A protein surface that mixes oily side chains with polar amides poses an awkward problem: a binder has to cover the grease without stranding groups that would rather hydrogen-bond to water. Our site, mostly helix with a short stretch of loop, belongs to an SCP2 domain-containing protein from a Euryarchaeota archaeon, and our binder is a nanobody. Every structure and binding change here is a computational prediction, not an observation.

The target: MGSIADLLDELCPEIEAQLKPNLHGIFGGVIRGYLPQAWAFKTETETVTLDVNTEGSVSLRSGGSPNPDVLVKGSFDALSAALSIRNPTNVPAGSIKATPLTSKGNMAFQFLRNRFGL

The starting nanobody: QVQLQESGGGLVQAGGSLRLSCAASGTLGGNSVMGWYRQAPGKEREFVATITRDGRANYADSVKGRFTISRDNAKNTVYLQMNSLKPEDTAVYYCAVLVPGSSRGKFFTIYWGQGTQVTVSS

In silico complex, binder last:
């Protein structure tokens, strides 16, 4: 059984590349209003938290966050298939659940929903 | 696909008022943010104002107290009421919309209007 931390490592620079240039654009003030973010990814065996700070930098940490903005639950296989950036795959309905837990998590929820093909 | 159509620009004397409108075609999500920016000749683009779907507005310091942004969600239209206009407000004003989660692999997509000229004479 692999680790979702390794899969999430590939997502971190993708997120930074989309956020950092736009923090200096005309919507920068809006985007900063939704930062920081904490996204907890939970499988059968592990939880890994993806953090986005106020400057749009992304980091991973082992374990959960006491106050995540979004919780993403699923089996390792389902999350691994959905996290593949280059080859979208069909994920059975209900196999991944993304739940916004804070008001600022709603923007991230829209991105995560589209990212998983939900 | 979102298309934006600005209107309401024109020539006005200093101290006067104008109201800009921008209608978006297509469907905007519940988290969309509409806004205005401007560009004067030889200058970089300057943020003017944004407004969220639930009505939270943000303004550049240079226009606070003089400009008011609003939106009509049923018409997918954003407005900019510009009062106490100064020659320094002369610019092409552009509408923009940020649509979160618009396609796979993207946090958001930004759509831009064609612009409307505002000229404030002394």
């Amino acid at each position: 059984m692999g680790s979702i931390a390794d899969l999430l490592d590939e997502l971190c620079p993708e997120i930074e590349a989309q956020l950092k240039p736009n923090l200096h654009g005309i919507f920068g003030g809006v985007i900063r209003g939704y930062l920081p973010q904490a996204w907890a990814f939970k499988t059968e065996t592990e939880t890994v938290t993806l953090d986005v700070n106020t400057e749009g930098s992304v980091s991973l940490r082992s374990g959960g966050s006491p106050n995540p903005d979004v919780l993403v639950k699923g089996s390792f296989d389902a999350l691994s298939a959905a996290l593949s950036i280059r080859n979208p795959t069909n994920v059975p309905a209900g196999s991944i659940k993304a739940t916004p837990l804070t008001s600022k998590g709603n923007m991230a929820f829209q991105f995560l929903r589209n990212r998983f093909g939900l | 696909q979102v298309q934006l159509q600005e209107s309401g620009g024109g020539l006005v004397q200093a101290g006067g008022s104008l109201r800009l409108s921008c209608a978006a075609s297509g469907t905007l999500g519940g988290n969309s943010v509409m806004g205005w920016y401007r560009q004067a000749p030889g200058k970089e683009r300057e943020f003017v104002a944004t407004i969220t779907r639930d009505g939270r507005a943000n303004y550049a310091d240079s226009v606070k107290g003089r400009f008011t942004i609003s939106r009509d969600n049923a018409k997918n239209t954003v407005y900019l009421q510009m009062n106490s206009l100064k020659p320094e407000d002369t610019a092409v004003y552009y509408c923009a919309v940020l649509v979160p989660g618009s396609s796979r692999g993207k946090f958001f997509t930004i759509y831009w209007g064609q612009g409307t000229q505002v000229t404030v004479s002394s």

Numbering runs sequentially along each chain, with no antibody scheme. At the start, the binder's framework covers target Ile26, all three CDR loops meet target Phe27, and CDR3 reaches on to target Gln18 and Asn114. Each variant is built on the best design so far and compared with it.

Is G101S with I110Y, both in CDR3, bad news for the binder?

Prediction: Yes, binding weakens. Binder Ser101 keeps the backbone hydrogen bond to target Asn114, while Tyr110 stays against target Phe27 and adds a hydrogen bond to Asn22. However, framework Phe47 loses target Ile26. The extra bulk may disturb the fit, though either edit could be responsible.

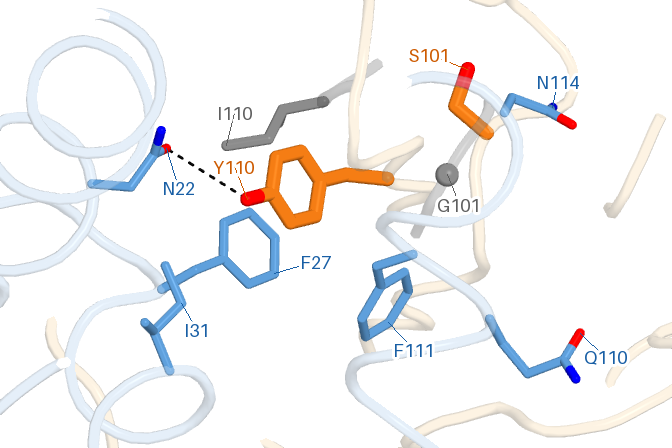
I110Y and G101S near target Asn22, Phe27 and Asn114, with old side chains gray, new ones orange and target residues blue. These views use one predicted model apiece and draw its polar contacts as dashes; only those that persist from model to model count as bonds in the text.

Would dropping R104K with I110N from the panel mean missing a better binder?

Prediction: No, binding declines. In CDR3, Arg104 hydrogen-bonds to the backbone of target Ala82 and rests on Pro88, and lysine does neither. Binder Asn110 still meets target Phe27, but an amide is probably a poorer partner for that ring than isoleucine.

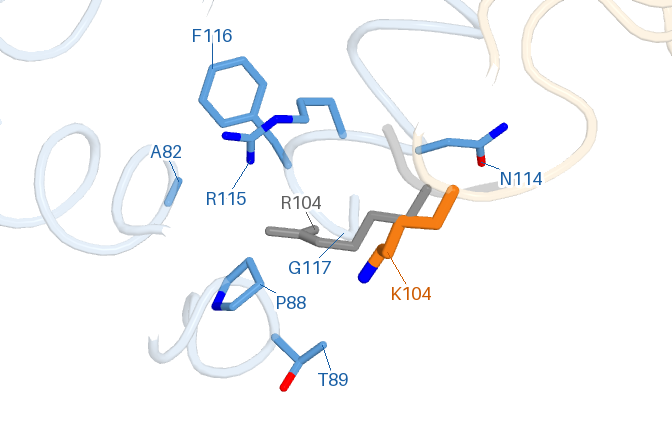
R104K with target Ala82, Pro88, Asn114 and Gly117.

Say we engineer A96I and K106Q into CDR3. Gain, loss, or no real change?

Prediction: Loss. The binder's small Ala96 sits against target Phe27, whereas isoleucine only grazes Val30, and the nanobody shifts. Binder position 106 makes little contact before or after, so crowding at 96 is the likelier cause.

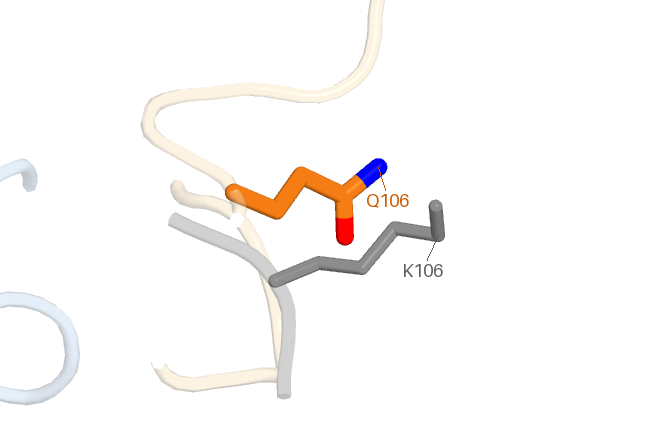
K106Q, with the old binder laid onto the new pose and no target residue close enough to draw.

Quick sanity check on S103E with R104P in CDR3: gain, loss, or wash?

Prediction: Wash. Binder position 103 only brushes target Asn114 as either serine or glutamate. Pro104 gives up the arginine's hold on target Ala82 and Pro88 at no apparent net cost, suggesting that those contacts are dispensable.

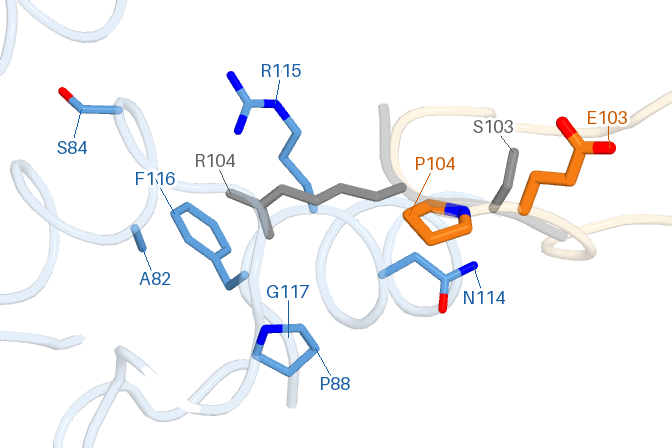
S103E and R104P near target Ala82, Pro88 and Asn114.

Should we prioritize R104Q with F107R when choosing which binders to make?

Prediction: No, binding falls sharply. The model cannot place this variant reliably, so its contacts are unknown. The original CDR3 Phe107 lies against target Ile15, Gln18 and Trp39, a largely oily spot that would plausibly resist a charged arginine.

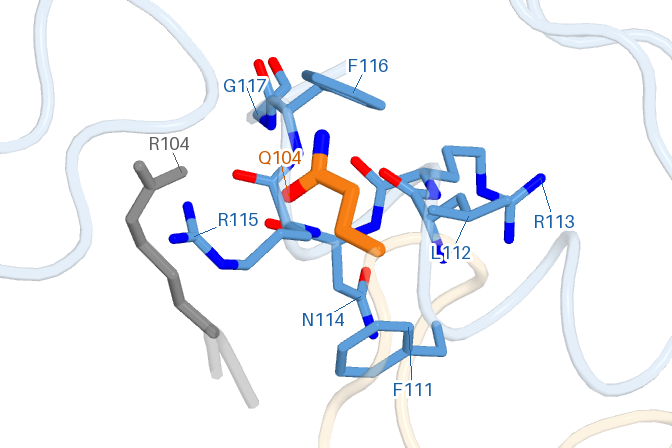
R104Q laid onto the earlier design's pose, near target Phe111, Asn114 and Arg115.

Does V97T with F107K, both in CDR3, spell trouble?

Prediction: Yes, a large loss, again without a trustworthy pose. Binder Val97 hardly reaches target Phe27, and threonine is similar in shape. Suspicion falls on Lys107, another charge in place of the ring.

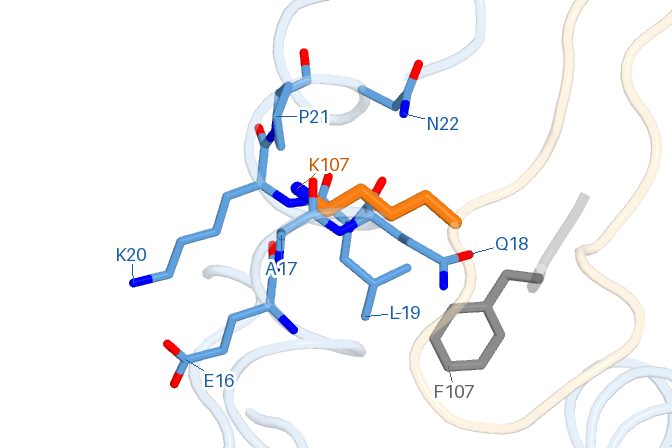
F107K laid onto the earlier design's pose, near target Gln18, Leu19 and Asn22.

If we leave out T50F in CDR2, do we miss an improvement?

Prediction: No, it binds about the same. Binder Thr50 touches target Phe27, while the larger phenylalanine lies on Gly29 and Val30 instead. Elsewhere, binder Asn31 gains a hydrogen bond to target Gln110 and binder Gly101 loses its bond to target Asn114. The trades seem to cancel.

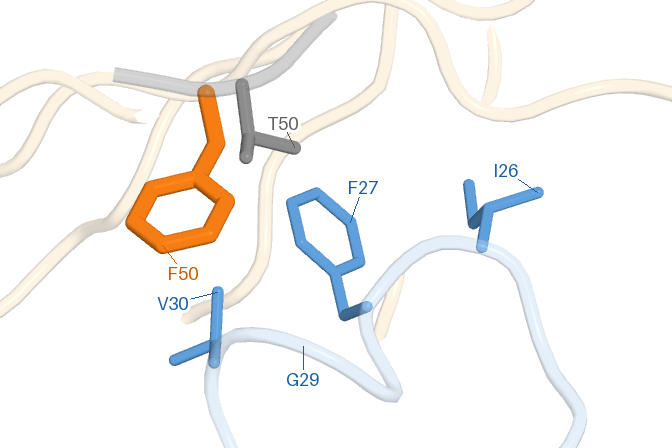
T50F with target Ile26, Phe27, Gly29 and Val30.

Suppose we put F108L into CDR3. Gain, loss, or little change?

Prediction: Loss. Binder Phe108 spans target Asn22 and Ile31, but leucine keeps only Ile31. The nanobody shifts, and its Val33 and Thr50 come off target Phe27. Being hydrophobic is apparently not enough here, and the ring's breadth may steady the whole arrangement.

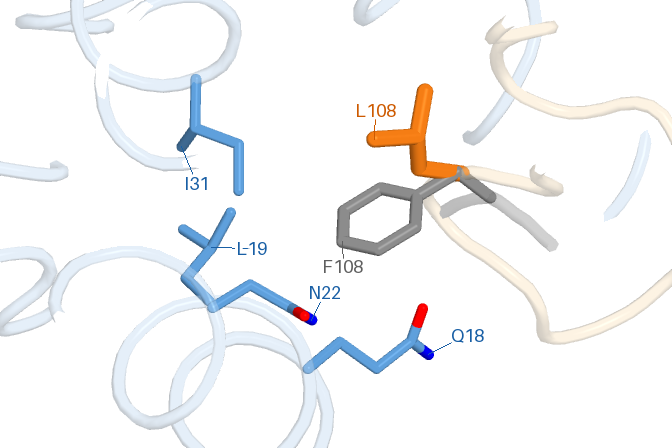
F108L with target Gln18, Leu19, Asn22 and Ile31.

A quick check on L98F with G101D in CDR3: gain, loss, or wash?

Prediction: Loss. Binder Phe98 keeps target Phe27 but swaps Ile31 for Val30, and the pose moves. Binder Asp101 has no lasting contact, forfeiting the glycine's backbone bond to target Asn114. Either the ring or the acid could be at fault.

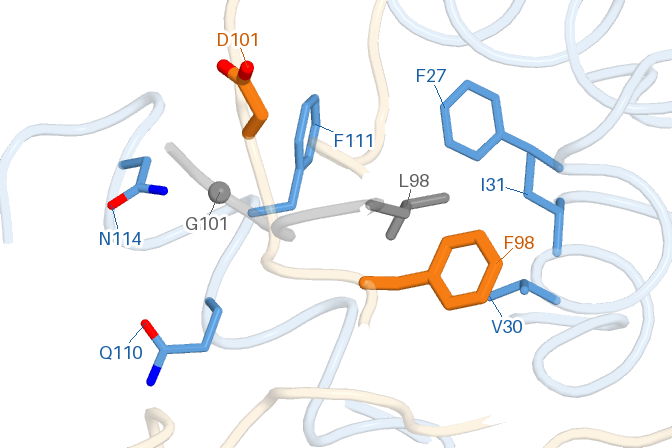
L98F and G101D near target Phe27, Val30, Ile31 and Asn114.

Does G105A with F107D deserve priority?

Prediction: No, binding drops steeply, and no reliable pose emerges. Both original CDR3 residues hydrogen-bond to target Gln18 through their backbones. A negative charge at binder position 107 seems no more welcome than a positive one, though losing the flexible glycine may also hurt.

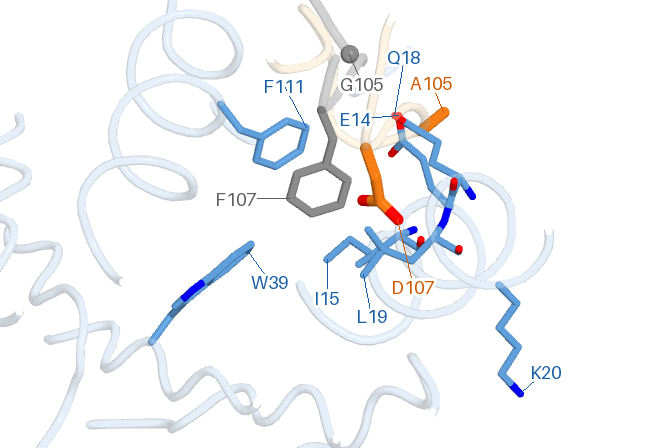
G105A and F107D laid onto the earlier design's pose, near target Ile15, Gln18 and Trp39.

Is R104P with F107L bad news?

Prediction: No, it's good news, and this becomes the best design so far. Binder Leu107 preserves the backbone bond to target Gln18 and settles against Leu19 and Phe111 in place of Ile15 and Trp39. Binder Pro104 makes only glancing contact, while Pro100 now meets target Met107. Since R104P appeared in a neutral variant earlier, the leucine's oily, branched shape is the likelier source of the gain, though it is not tested alone.

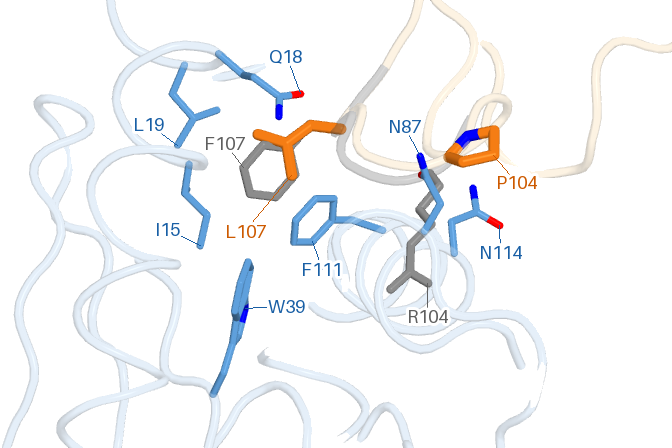
R104P and F107L near target Gln18, Leu19, Trp39, Phe111 and Asn114.

Would skipping P100F in CDR3 mean missing a better binder?

Prediction: Yes, it binds better, so it carries forward. Binder Pro100 touches target Met107, and phenylalanine extends that contact to Tyr34. Covering more nonpolar surface appears to outweigh the loss of binder Gly101's backbone bond to target Asn114.

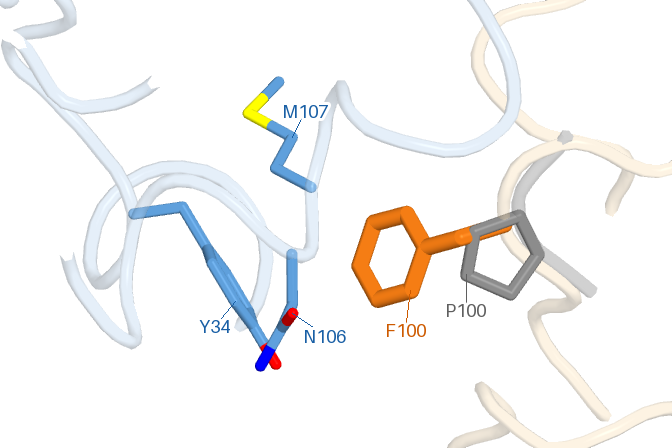
P100F with target Tyr34, Asn106 and Met107.

Say we add N31I and M34F in CDR1. Gain, loss, or no real change?

Prediction: No real change, and neither is kept. Binder Ile31 leans on target Asn106 and Gln110, where the asparagine only skimmed Asn106, but these polar partners may offer a hydrocarbon little reward. Binder position 34 has no consistent target contact either way.

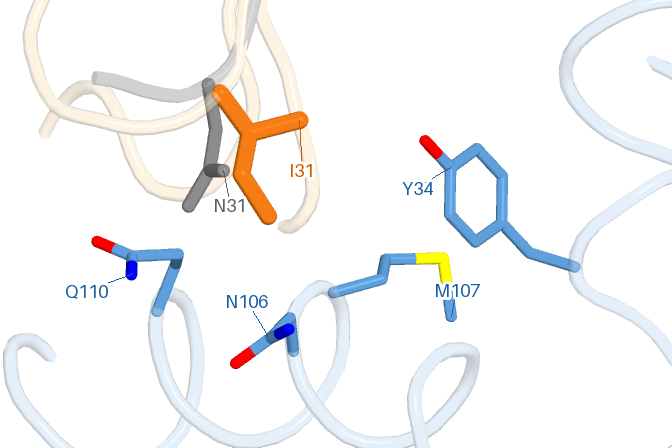
N31I with target Tyr34, Asn106, Met107 and Gln110.

Sanity check on F100I with K106R: gain, loss, or wash?

Prediction: Gain, and both edits join the best design so far. Binder Ile100 covers the same target Tyr34 and Met107 as the ring did, while binder Arg106 lies along target Gln18, which lysine scarcely reached. CDR3 also seems to seat more snugly, with Leu98 meeting target Val30, Pro104 meeting Asn114 and Leu107 meeting Trp39.

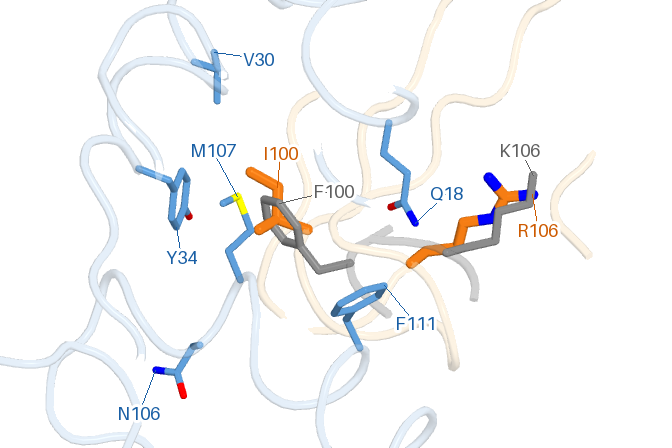
F100I and K106R near target Gln18, Tyr34 and Met107.

Should L98Y with G105H go to the front of the queue?

Prediction: No, binding falls a long way. Binder His105 keeps the backbone bond to target Gln18 and adds a hydrogen bond to Glu14. But binder Tyr98 loses target Ile31, as phenylalanine did, and the pose shifts, pulling binder Val33, Thr50 and Ala96 off target Phe27. One or both larger side chains probably disrupt the fit.

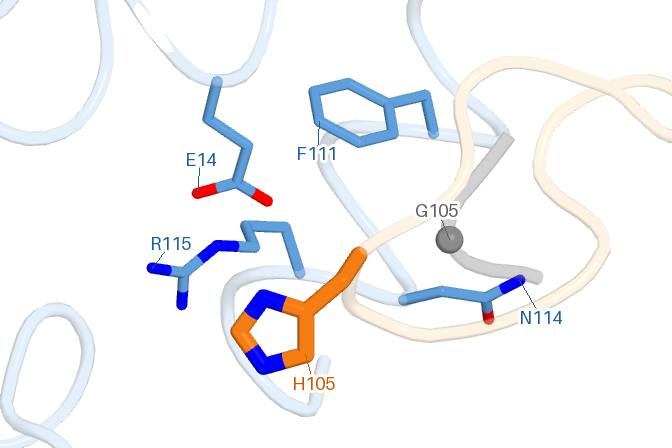
G105H with target Glu14, Phe111, Asn114 and Arg115.

Is I100F, with the binder's Arg106 left in place, bad news?

Prediction: Yes, binding weakens. The ring still touches target Tyr34 and Met107, but the contacts that binder Leu98, Pro104 and Leu107 recently gained disappear. This isolates isoleucine as the better choice in this setting, perhaps because it lets the rest of CDR3 settle. Arginine's own contribution remains uncertain.

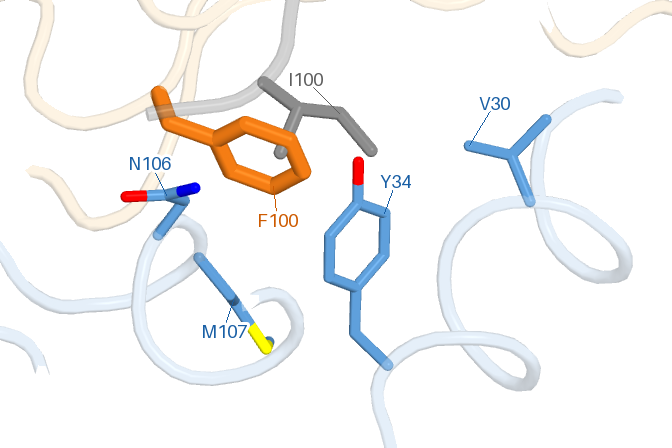
I100F with target Val30, Tyr34, Asn106 and Met107.

Would we miss an improvement by dropping G101K?

Prediction: No, binding declines. Binder Gly101 now skims target Asn106, Met107 and Gln110. Lysine makes firmer contact with that asparagine, but binder Leu98 loses target Val30, Leu107 loses target Met107, and Phe108 loses target Gln18. The side chain seems to cost its neighbours more than it adds.

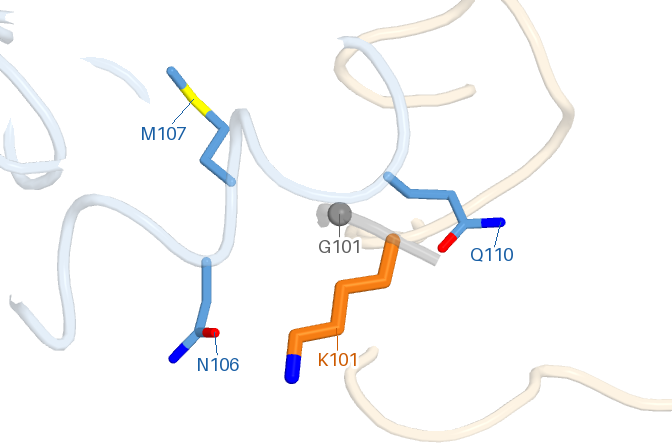
G101K with target Asn106, Met107 and Gln110.

Say we engineer in G101T. Gain, loss, or no real change?

Prediction: Loss. Threonine rests on target Gln110, yet binder Leu98 and Phe108 lose the same contacts as with lysine. Serine, aspartate, lysine and threonine have all appeared here in variants predicted to be weaker, suggesting that the loop needs glycine's smallness or backbone freedom.

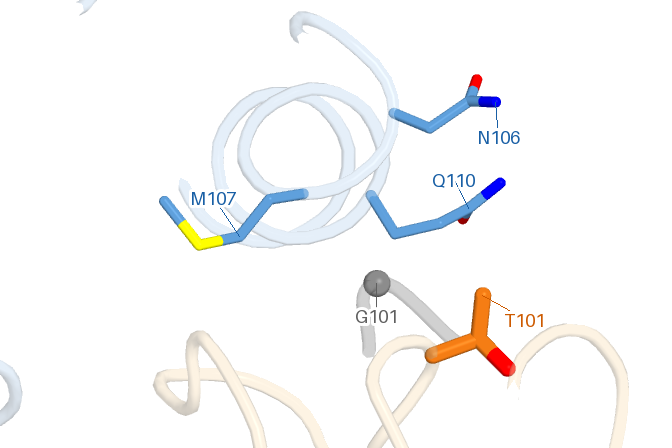
G101T with target Asn106, Met107 and Gln110.

Quick check on T50D with G105A: gain, loss, or wash?

Prediction: A large loss. CDR2 Asp50 all but leaves target Phe27, an unpromising neighbour for a charge. Binder Ala105 keeps the backbone bond to target Gln18, but the pose shifts and binder Leu107 loses target Trp39 and Met107. The two edits' effects cannot be separated.

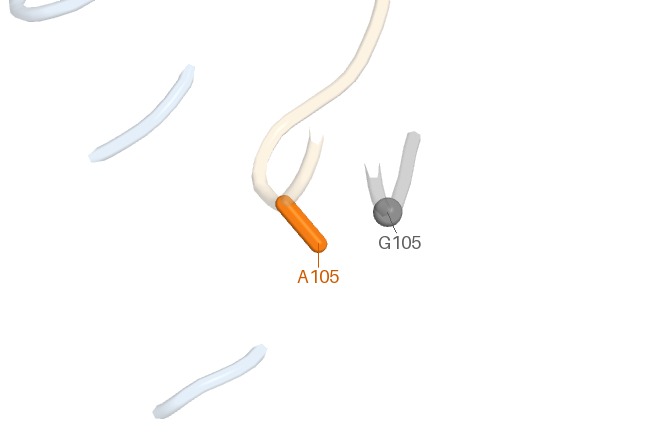
G105A, with the old binder laid onto the new pose and no target residue close enough to draw.

The best design overall carries P100I, R104P, K106R and F107L, all in CDR3. It is predicted to bind far better than the starting nanobody, and its modelled interface is a confident one.

Its sequence: QVQLQESGGGLVQAGGSLRLSCAASGTLGGNSVMGWYRQAPGKEREFVATITRDGRANYADSVKGRFTISRDNAKNTVYLQMNSLKPEDTAVYYCAVLVIGSSPGRLFTIYWGQGTQVTVSS

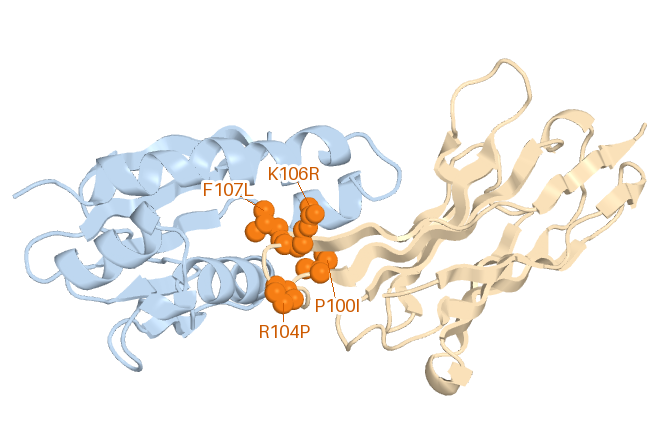
The final complex, with the target pale blue, the binder pale orange and side chains that differ from the start as orange spheres.

For this target, the predictions favor nonpolar side chains of well-matched size. Binder Leu107 is central, lying among target Leu19, Trp39, Met107, Ala108 and Phe111, while its backbone and that of binder Gly105 hydrogen-bond to target Gln18. Binder position 108 prefers phenylalanine to leucine across target Asn22 and Ile31. At binder position 100, facing target Tyr34 and Met107, phenylalanine improves on proline and isoleucine does better still.

Around target Phe27, the predictions favor keeping the binder's compact Val33, Ala96, Leu98 and Ile110, with threonine or phenylalanine at 50. Framework Tyr37, Phe47 and Trp112 cover target Ile26. Binder Pro104 and Arg106 suit the edge of the site, though neither is shown to help alone.

The clearest things to avoid in the binder are a charge at 107 and a side chain at 101. Replacing Gly105, putting a ring at 98, enlarging Ala96 or placing an acid at 50 also looks risky, although each is seen only alongside another edit. In these models, a new hydrogen bond is seldom worth unsettling the hydrophobic fit.